The binder covered a patch of strands and loops on a PASTA domain-containing protein from an unclassified Mycolicibacterium. The strands offered threonines and aliphatic side chains, while the adjoining loops offered backbone groups for hydrogen bonding and several arginines.

Target sequence: MKFCAPFAASVLMAGGLLFAGPATAAGDDATETWTMPDVTGKTLAQAQSAIAGLSDDVTFRTVSTDMTGYARPQLSAPSWTVCATAPRPGGTITAKTTVIFGVVRLHSEPC

Starting binder, a nanobody (VHH): QVQLVESGGGLVQPGGSLRLSCVDSRSDPGLVVYNWYRQAPGKERELVAALADEGSTLYADSVKGRFTISRDNAKNTVYLQMRDLKPEDTAVYYCNLWDVDLGRYSPWGQGTQVTVSS

Backbone model:
């Protein structure tokens, strides 16, 4: 049996011969991506949970920063409102992306 | 406790450009968020831009499309490239960082004055 062809056929089943999965099946560029949800206006706790819920297998890195000049640590995530994100809503997340939440104090500080 | 040092401010005409520099002398900072803030006369200090990794950047709405935050790891320097400057951008600019592992912000430096005169 020679192998130059069968592809056929498979019919080859099945085959395809012909051919063959998408031409892009080779290579290392199959990077999984996720879409950045719109968490603007949610608490930091809700935003962190939304990112964690994107995958059961990947742990995404998230960080936050105070959008006011008080430069306060976000010690209690439910106490902060998300005003901006990186990536922007609808943007692309990969396993290497660090998500940034820009936050202000819940109830007392407007975005 | 690391204090970052700002430089590159000056007087510029509207529509002009400046690049601010922020030197972080730590050789291996770990996971950090670099921030640029500004304080205009009579106003509270506000976040301008933040950088976590290459490609992870966040901007205040007032500067989107005009300012770019970046880092040169070889020089341990964070930049704020400012283009299309407006009188409203007149402020003292400060950099700091949030150290994720230590759970604290670096102290404020002296800042660098940017003046956009019409």
């Amino acid at each position: 049996m020679k192998f130059c062809a069968p592809f056929a056929a498979s019919v080859l089943m099945a085959g395809g011969l012909l051919f063959a999965g998408p031409a892009t099946a080779a290579g290392d560029d199959a990077t999984e991506t996720w879409t950045m949800p719109d968490v603007t206006g949610k608490t930091l706790a809700q935003a962190q949970s939304a990112i964690a819920g994107l995958s059961d297998d990947v742990t995404f890195r998230t960080v936050s920063t105070d959008m006011t000049g008080y430069a306060r640590p976000q010690l209690s995530a439910p106490s902060w409102t998300v005003c901006a994100t990186a990536p922007r809503p609808g943007g692309t997340i990969t396993a290497k992306t660090t998500v940034i939440f820009g936050v202000v104090r819940l109830h007392s500080e407007p975005c | 406790q690391v204090q970052l040092v700002e430089s590159g401010g000056g007087l510029v005409q509207p529509g002009g450009s400046l690049r601010l520099s922020c030197v972080d002398s730590r050789s291996d900072p770990g996971l950090v968020v670099y921030n640029w803030y500004r304080q205009a006369p009579g106003k509270e200090r506000e976040l301008v831009a933040a950088l976590a990794d290459e490609g992870s950047t966040l901007y205040a709405d007032s500067v989107k499309g005009r300012f770019t935050i970046s880092r040169d790891n070889a020089k341990n320097t964070v930049y704020l490239q400012m283009r299309d400057l407006k009188p409203e951008d007149t402020a003292v600019y400060y950099c700091n960082l949030w150290d994720v592992d230590l759970g604290r912000y670096s102290p404020w430096g002296q800042g660098t004055q940017v003046t956009v005169s019409s």

All structures and binding changes here were computed predictions, not measurements. Residues are numbered sequentially along each chain, without an antibody numbering scheme.

At the start, the binder's CDR1 loop met target Arg61, Val63 and Thr65, and CDR2 covered target Ala84, Thr85, Thr98 and Ile100. The framework and CDR3 shared the target stretch from Asp66 to Pro73. Each trial edited the best binder so far, called the incumbent.

## Trial 1: Leu31 and Tyr105

The edits were isoleucine in place of Leu31 in CDR1 and glutamine in place of Tyr105 in CDR3. The leucine had rested on target Arg61 and Val63. The tyrosine had hydrogen-bonded to target Thr65 and the Asp66 backbone while lying against Ala71 and Arg72.

Predicted binding of the target deteriorated after these edits. Ile31 made no consistent contact, and Gln105 kept only target Ala71. Either loss could have been responsible.

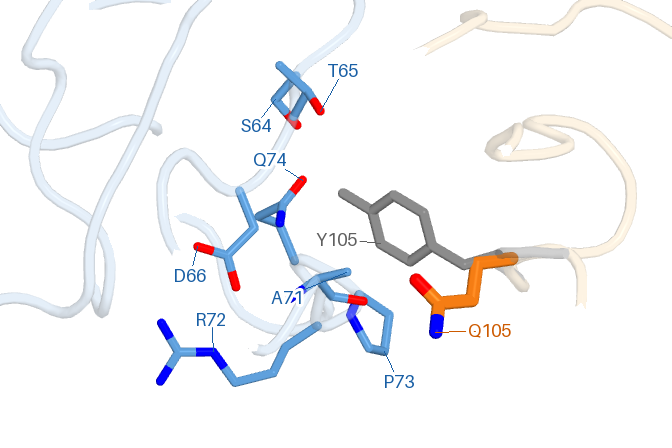
Glutamine (orange) in place of binder Tyr105 (gray), with target residues including Thr65, Asp66 and Ala71 in blue. Only one of the repeated predictions is pictured each time, with dashes for its possible hydrogen bonds; a bond that most other predictions lack is treated as absent in the text.

## Trial 2: Ser56

Threonine went in place of Ser56, a CDR2 residue that had hydrogen-bonded to the target's Thr98 backbone and touched Ile100. When this edit was introduced into the incumbent, modelled binding was essentially unchanged, and serine stayed. Threonine preserved both contacts and reached target Ala86, while binder Glu54 met target Thr98. Keeping a small hydroxyl side chain probably made the exchange tolerable.

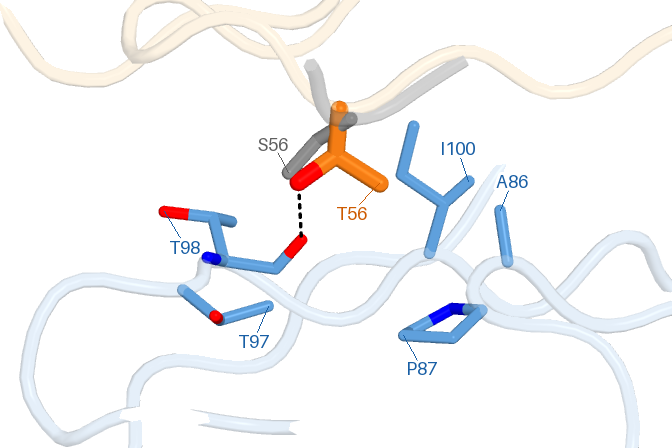
Threonine in place of binder Ser56, with target Ala86, Thr98 and Ile100.

## Trial 3: Asn35

Lysine was put in place of Asn35 in CDR1, a hydrogen-bond partner of target Thr65. The model suggested that this edit severely hindered recognition of the target. Lysine still bonded to Thr65, so the contacts did not explain the drop. Its length or charge may have been hard to accommodate.

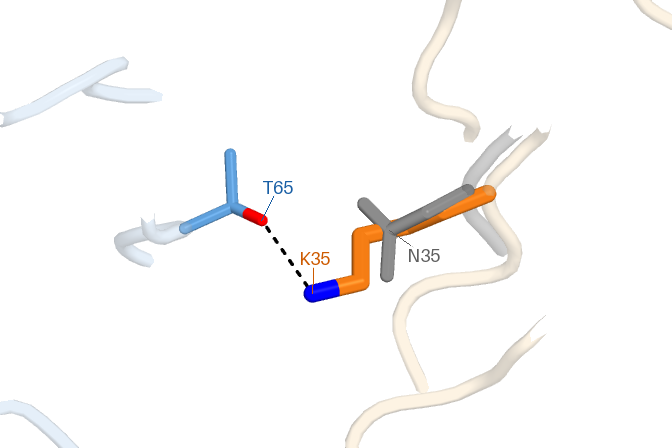
Lysine in place of binder Asn35, with target Thr65.

## Trial 4: Leu58

The edit was histidine in place of Leu58 in CDR2, which had nestled against target Ala84, Thr85 and Ile100. Predicted binding deteriorated sharply. Histidine retained only Ala84, suggesting that a flat, polar ring suited this largely nonpolar patch poorly.

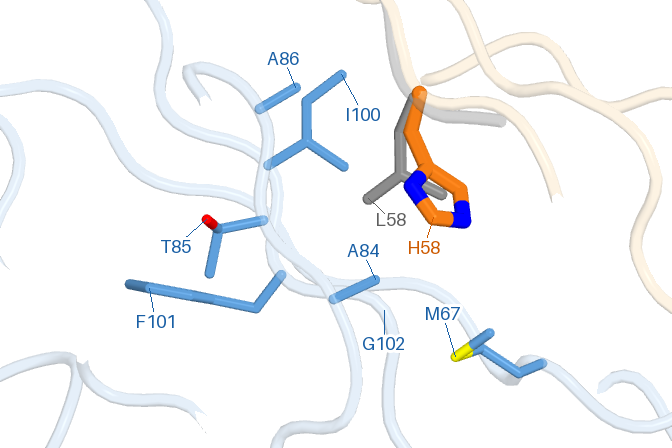
Histidine in place of binder Leu58, with target Ala84, Thr85 and Ile100.

## Trial 5: Ala50 and Asn96

Tyrosines went in place of Ala50 in CDR2 and Asn96 in CDR3. The alanine had only grazed target Thr65 and Ile100, and the asparagine had brushed Ala71. When both edits entered the incumbent, computed binding was greatly weakened.

Tyr50 pressed on target Val63, Thr65 and Ile100, Tyr96 on Ala71, and binder Glu54 on Thr98. However, binder Leu31 and Val33 lost their hold on target Arg61 and Val63. The added bulk may have displaced CDR1, though neither ring was tested alone.

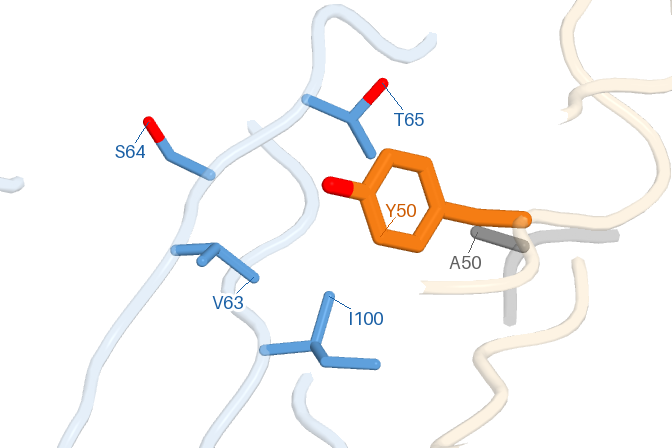
Tyrosine in place of binder Ala50, with target Val63, Thr65 and Ile100.

## Trial 6: Gly103

Aspartate was tried in place of Gly103 in CDR3, which had scarcely reached target Pro73. The model suggested little effect on recognition, and glycine was retained. Aspartate lay against target Leu75, a contact perhaps too peripheral to matter.

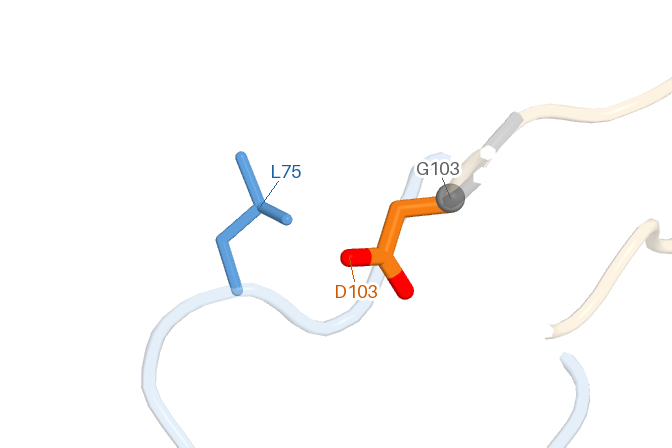
Aspartate in place of binder Gly103, with target Leu75.

## Trial 7: Asp53

Serine went in place of Asp53 in CDR2, then in marginal contact with target Thr98. Predicted binding remained comparable, so the incumbent stood. Serine found no steady partner, and binder Leu31 slipped off target Val63. In this design the aspartate apparently contributed little.

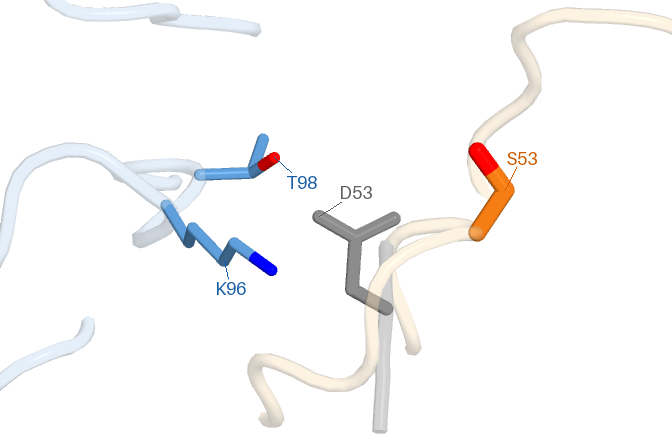
Serine in place of binder Asp53, with target Lys96 and Thr98.

## Trial 8: Ser56

The edit was arginine in place of Ser56, which had bonded to the target's Thr98 backbone beside Ile100. When it was introduced, modelled binding was much weaker. Arginine spread over target Ala86, Pro87 and Ile100 but lacked the hydrogen bond. Together with the tolerated threonine, this suggested a site suited to a short hydroxyl side chain.

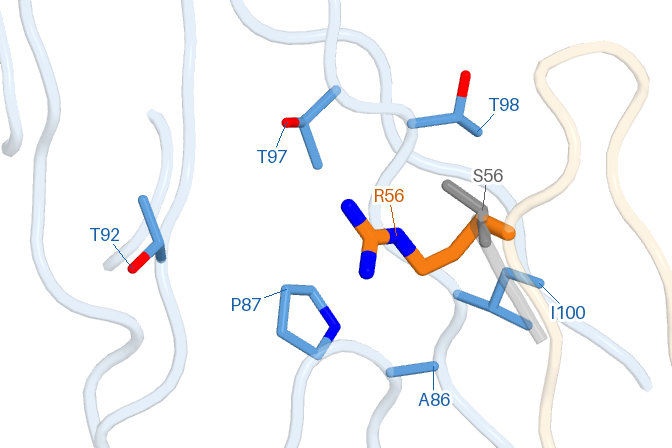
Arginine in place of binder Ser56, with target Ala86, Pro87, Thr98 and Ile100.

## Trial 9: Gly103 and Tyr105

Aspartate in place of Gly103 was paired with leucine in place of Tyr105. The glycine had skimmed target Pro73, while the tyrosine had bonded to Thr65 and Asp66 and covered Ala71 and Arg72. The model suggested that the pair hindered recognition.

Asp103 just reached target Leu75, and Leu105 touched only Ala71. Because the aspartate alone had been neutral, losing the tyrosine's ring and hydroxyl was the likelier cause.

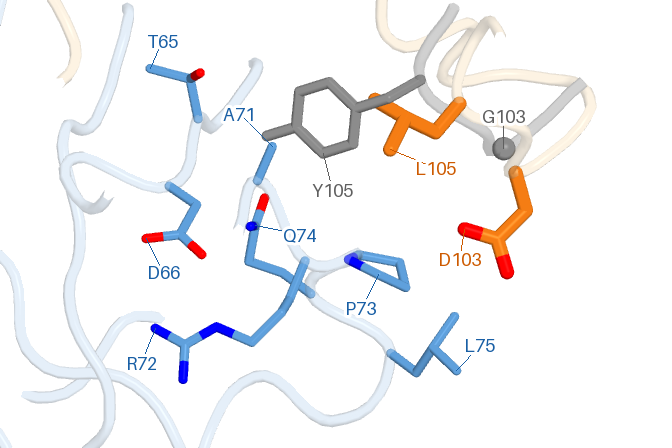
Leucine and aspartate in place of binder Tyr105 and Gly103, with target Thr65, Asp66, Ala71 and Leu75.

## Trial 10: Asn35 and Leu58

Tyrosine went in place of Asn35, which had bonded to target Thr65, and isoleucine in place of Leu58, which had covered target Ala84, Thr85 and Ile100. Predicted binding deteriorated markedly.

Ile58 kept those contacts and added target Ala86, whereas Tyr35 touched Thr65 without a hydrogen bond. Binder Glu44, Glu54 and Ser56 gained contacts, but Leu31 and Val33 lost theirs. Crowding at position 35 would fit the earlier lysine result, although isoleucine could have shared the blame.

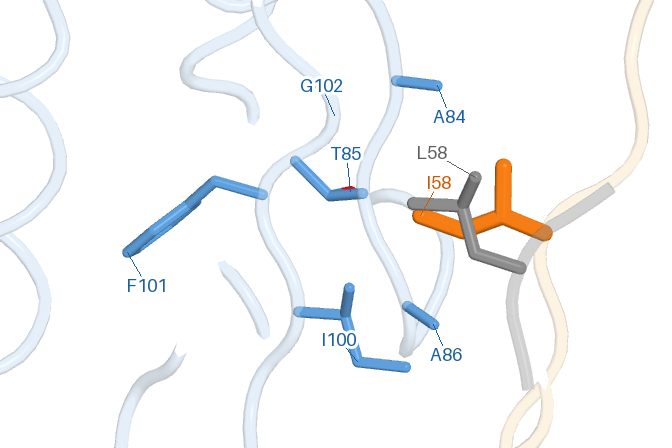
Isoleucine in place of binder Leu58, with target Ala84, Thr85, Ala86 and Ile100.

## Trial 11: Leu51

Histidine was put in place of Leu51 in CDR2, which had only brushed target Ile100. With this edit introduced, computed binding was essentially unchanged, and leucine stayed. Histidine made the same faint contact, so the position probably contributed little to the interface.

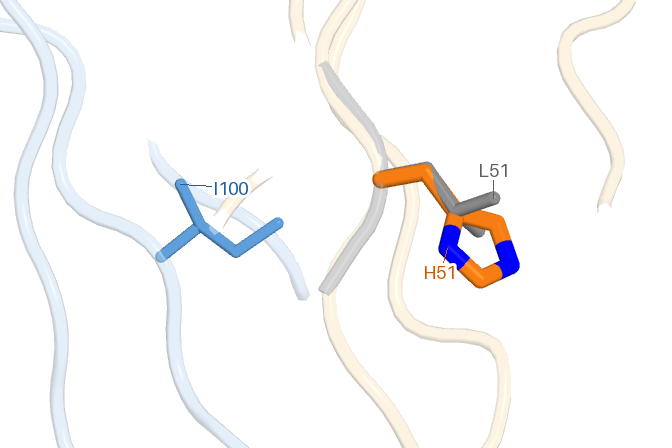
Histidine in place of binder Leu51, with target Ile100.

## Trial 12: Thr57

Alanine went in place of Thr57 in CDR2, which had lightly touched target Ala86 and Ile100. The model suggested that this edit enhanced recognition, and the variant became the incumbent. Alanine touched the same residues just as lightly, so its own contacts did not explain the gain. A smaller side chain may have let CDR2 settle differently.

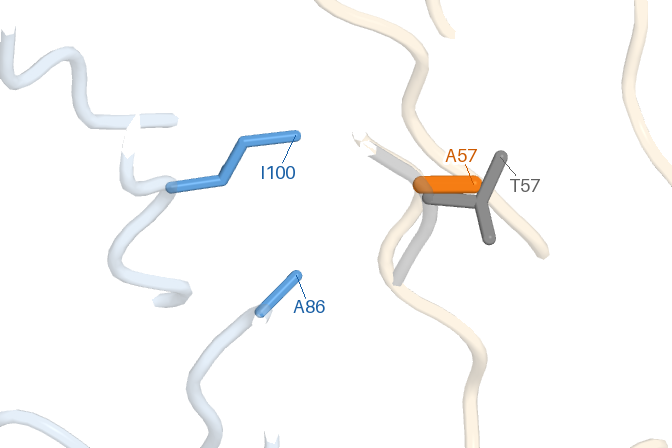
Alanine in place of binder Thr57, with target Ala86 and Ile100.

## Trial 13: Ser56

Threonine was tried again in place of Ser56, now beside Ala57 and still engaging the target's Thr98 backbone and Ile100. Predicted binding remained comparable, and the edit was set aside. Threonine kept both contacts and added target Ala86, while binder Glu54 gained hydrogen bonds to target Thr98. Such bonds may merely have replaced bonds to water.

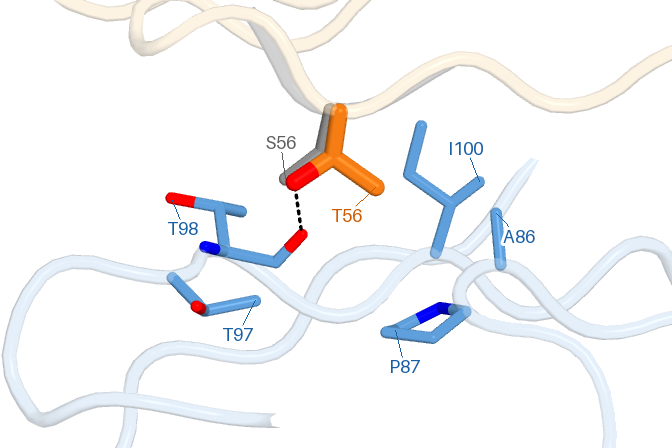
Threonine in place of binder Ser56, with target Ala86, Thr98 and Ile100.

## Trial 14: Leu31

The edit was glutamate in place of Leu31, which in this incumbent had leaned on target Arg61. Its introduction left modelled binding essentially unchanged, so leucine remained. Glutamate formed a salt bridge with Arg61, but binder Asp53 lost the bridge it had by then made to that arginine, along with a hydrogen bond to target Thr98. The gain and losses plausibly cancelled.

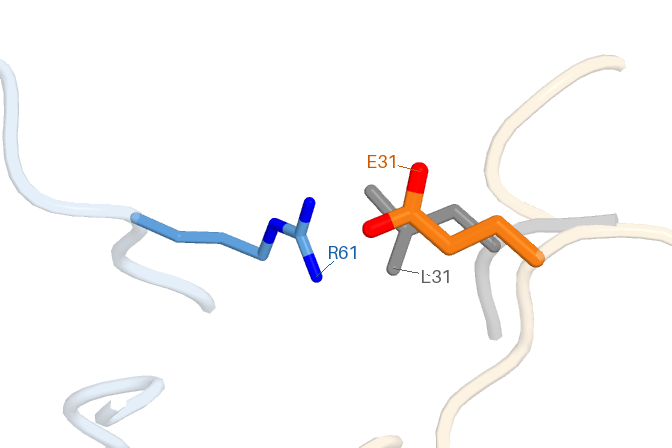
Glutamate in place of binder Leu31, with target Arg61.

## Trial 15: Glu54

Aspartate went in place of Glu54 in CDR2, which had grazed target Lys96. The model suggested no appreciable effect on recognition, and the incumbent stood. The shorter acid rested against target Thr97 and Thr98 and bonded to the Thr98 backbone, apparently without enough net benefit to register.

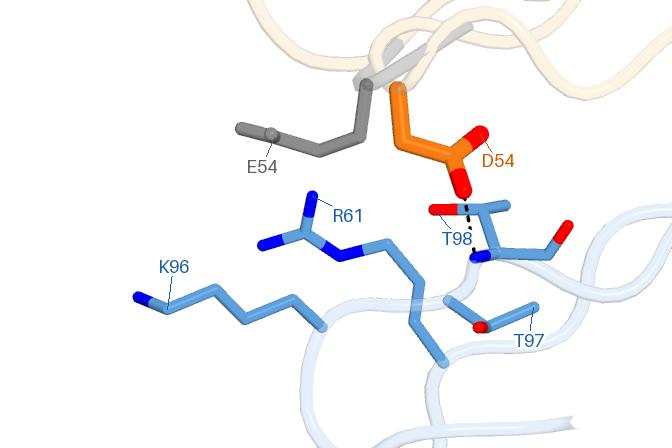
Aspartate in place of binder Glu54, with target Lys96, Thr97 and Thr98.

## Trial 16: Glu54 and Trp98

Aspartate in place of Glu54 was combined with lysine in place of Trp98 in CDR3. The glutamate had skimmed target Lys96, and the tryptophan had lain on target Pro73. Predicted binding improved, and both edits were carried forward.

Asp54 repeated its contacts with target Thr97 and Thr98. Lys98 hydrogen-bonded to target Gln74 and to the side chain and backbone of Ser64. Binder Tyr105 also gained a bond to target Gln74, and binder Val100 regained target Val63. Since aspartate alone had been neutral, lysine probably drove the gain by reaching polar groups that tryptophan had left unengaged, though the edits may have cooperated.

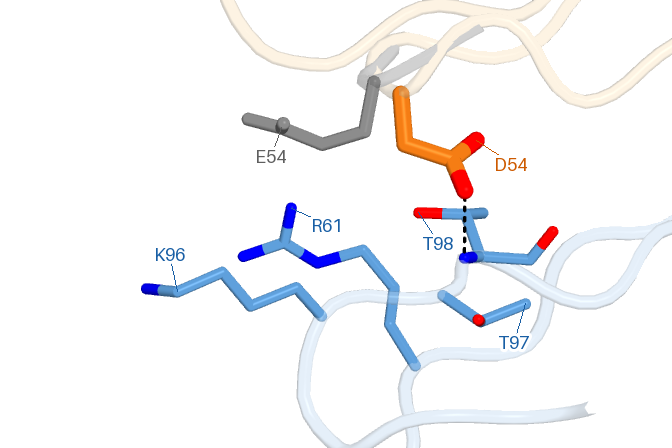
Aspartate in place of binder Glu54, with target Arg61, Lys96, Thr97 and Thr98.

## Trial 17: Ser56 and Leu58

Isoleucine went in place of Ser56 and lysine in place of Leu58. The serine had bonded to the target's Thr98 backbone, the leucine had covered Ala84 and Thr85, and both had touched Ile100. When these edits entered the incumbent, predicted binding was greatly weakened.

The model could not place this binder reliably, so its contacts were unknown. Removing a hydroxyl and putting charge on a largely nonpolar patch were both plausible causes.

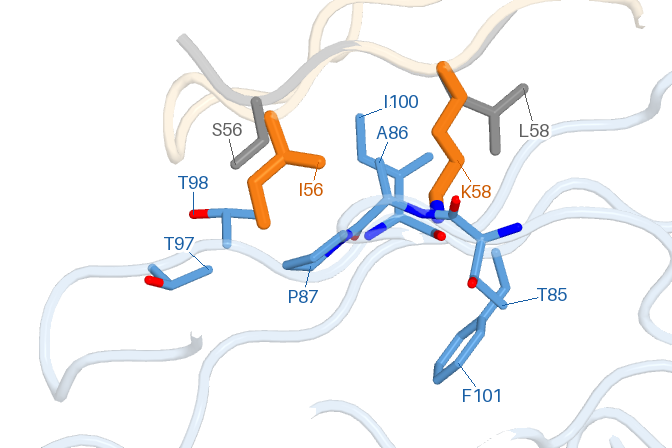
Lysine and isoleucine in place of binder Leu58 and Ser56, overlaid on the earlier design's pose, with target Thr85, Thr98 and Ile100.

## The resulting design

The overall best design carried aspartate in place of Glu54, alanine in place of Thr57 and lysine in place of Trp98. It was predicted to bind far better than the start, with a confidently modelled interface.

Final sequence: QVQLVESGGGLVQPGGSLRLSCVDSRSDPGLVVYNWYRQAPGKERELVAALADDGSALYADSVKGRFTISRDNAKNTVYLQMRDLKPEDTAVYYCNLKDVDLGRYSPWGQGTQVTVSS

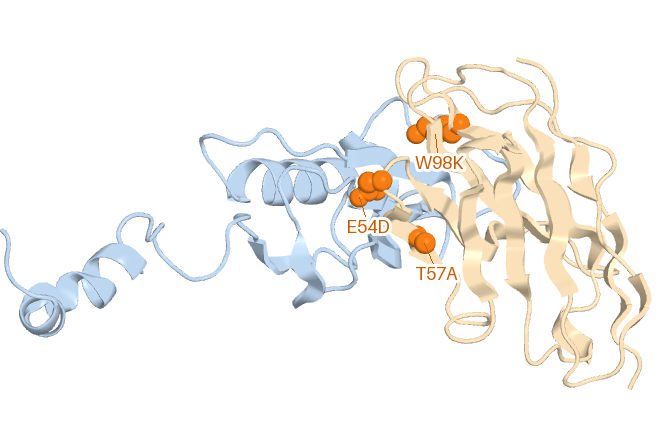
The whole final complex, with the target pale blue, the binder pale orange and side chains that differ from the start as orange spheres.

## What the predictions favored

Around target Thr65, the predictions favored well-placed hydrogen bonds: a compact asparagine at binder position 35, tyrosine at 105, and lysine at 98 (tested only alongside Asp54) reaching target Ser64 and Gln74. Around target Thr98 and Ile100, they favored a small hydroxyl side chain at binder position 56, alanine over threonine at 57, and aliphatic leucine at 58.

Binder Asp53 paired with target Arg61, while binder Val33 and Val100 covered target Val63. Framework residues Tyr37, Arg45 and Leu47 bonded to the target backbone at Asp66, Gly69 and Met67, respectively, although no edit tested their importance.

The predictions disfavored long or bulky residues at binder position 35, arginine at 56, polar or charged residues at 58, and paired tyrosines at 50 and 96. Extra contacts brought no predicted benefit when they came at the cost of the binder's existing hold on target Arg61 and Val63.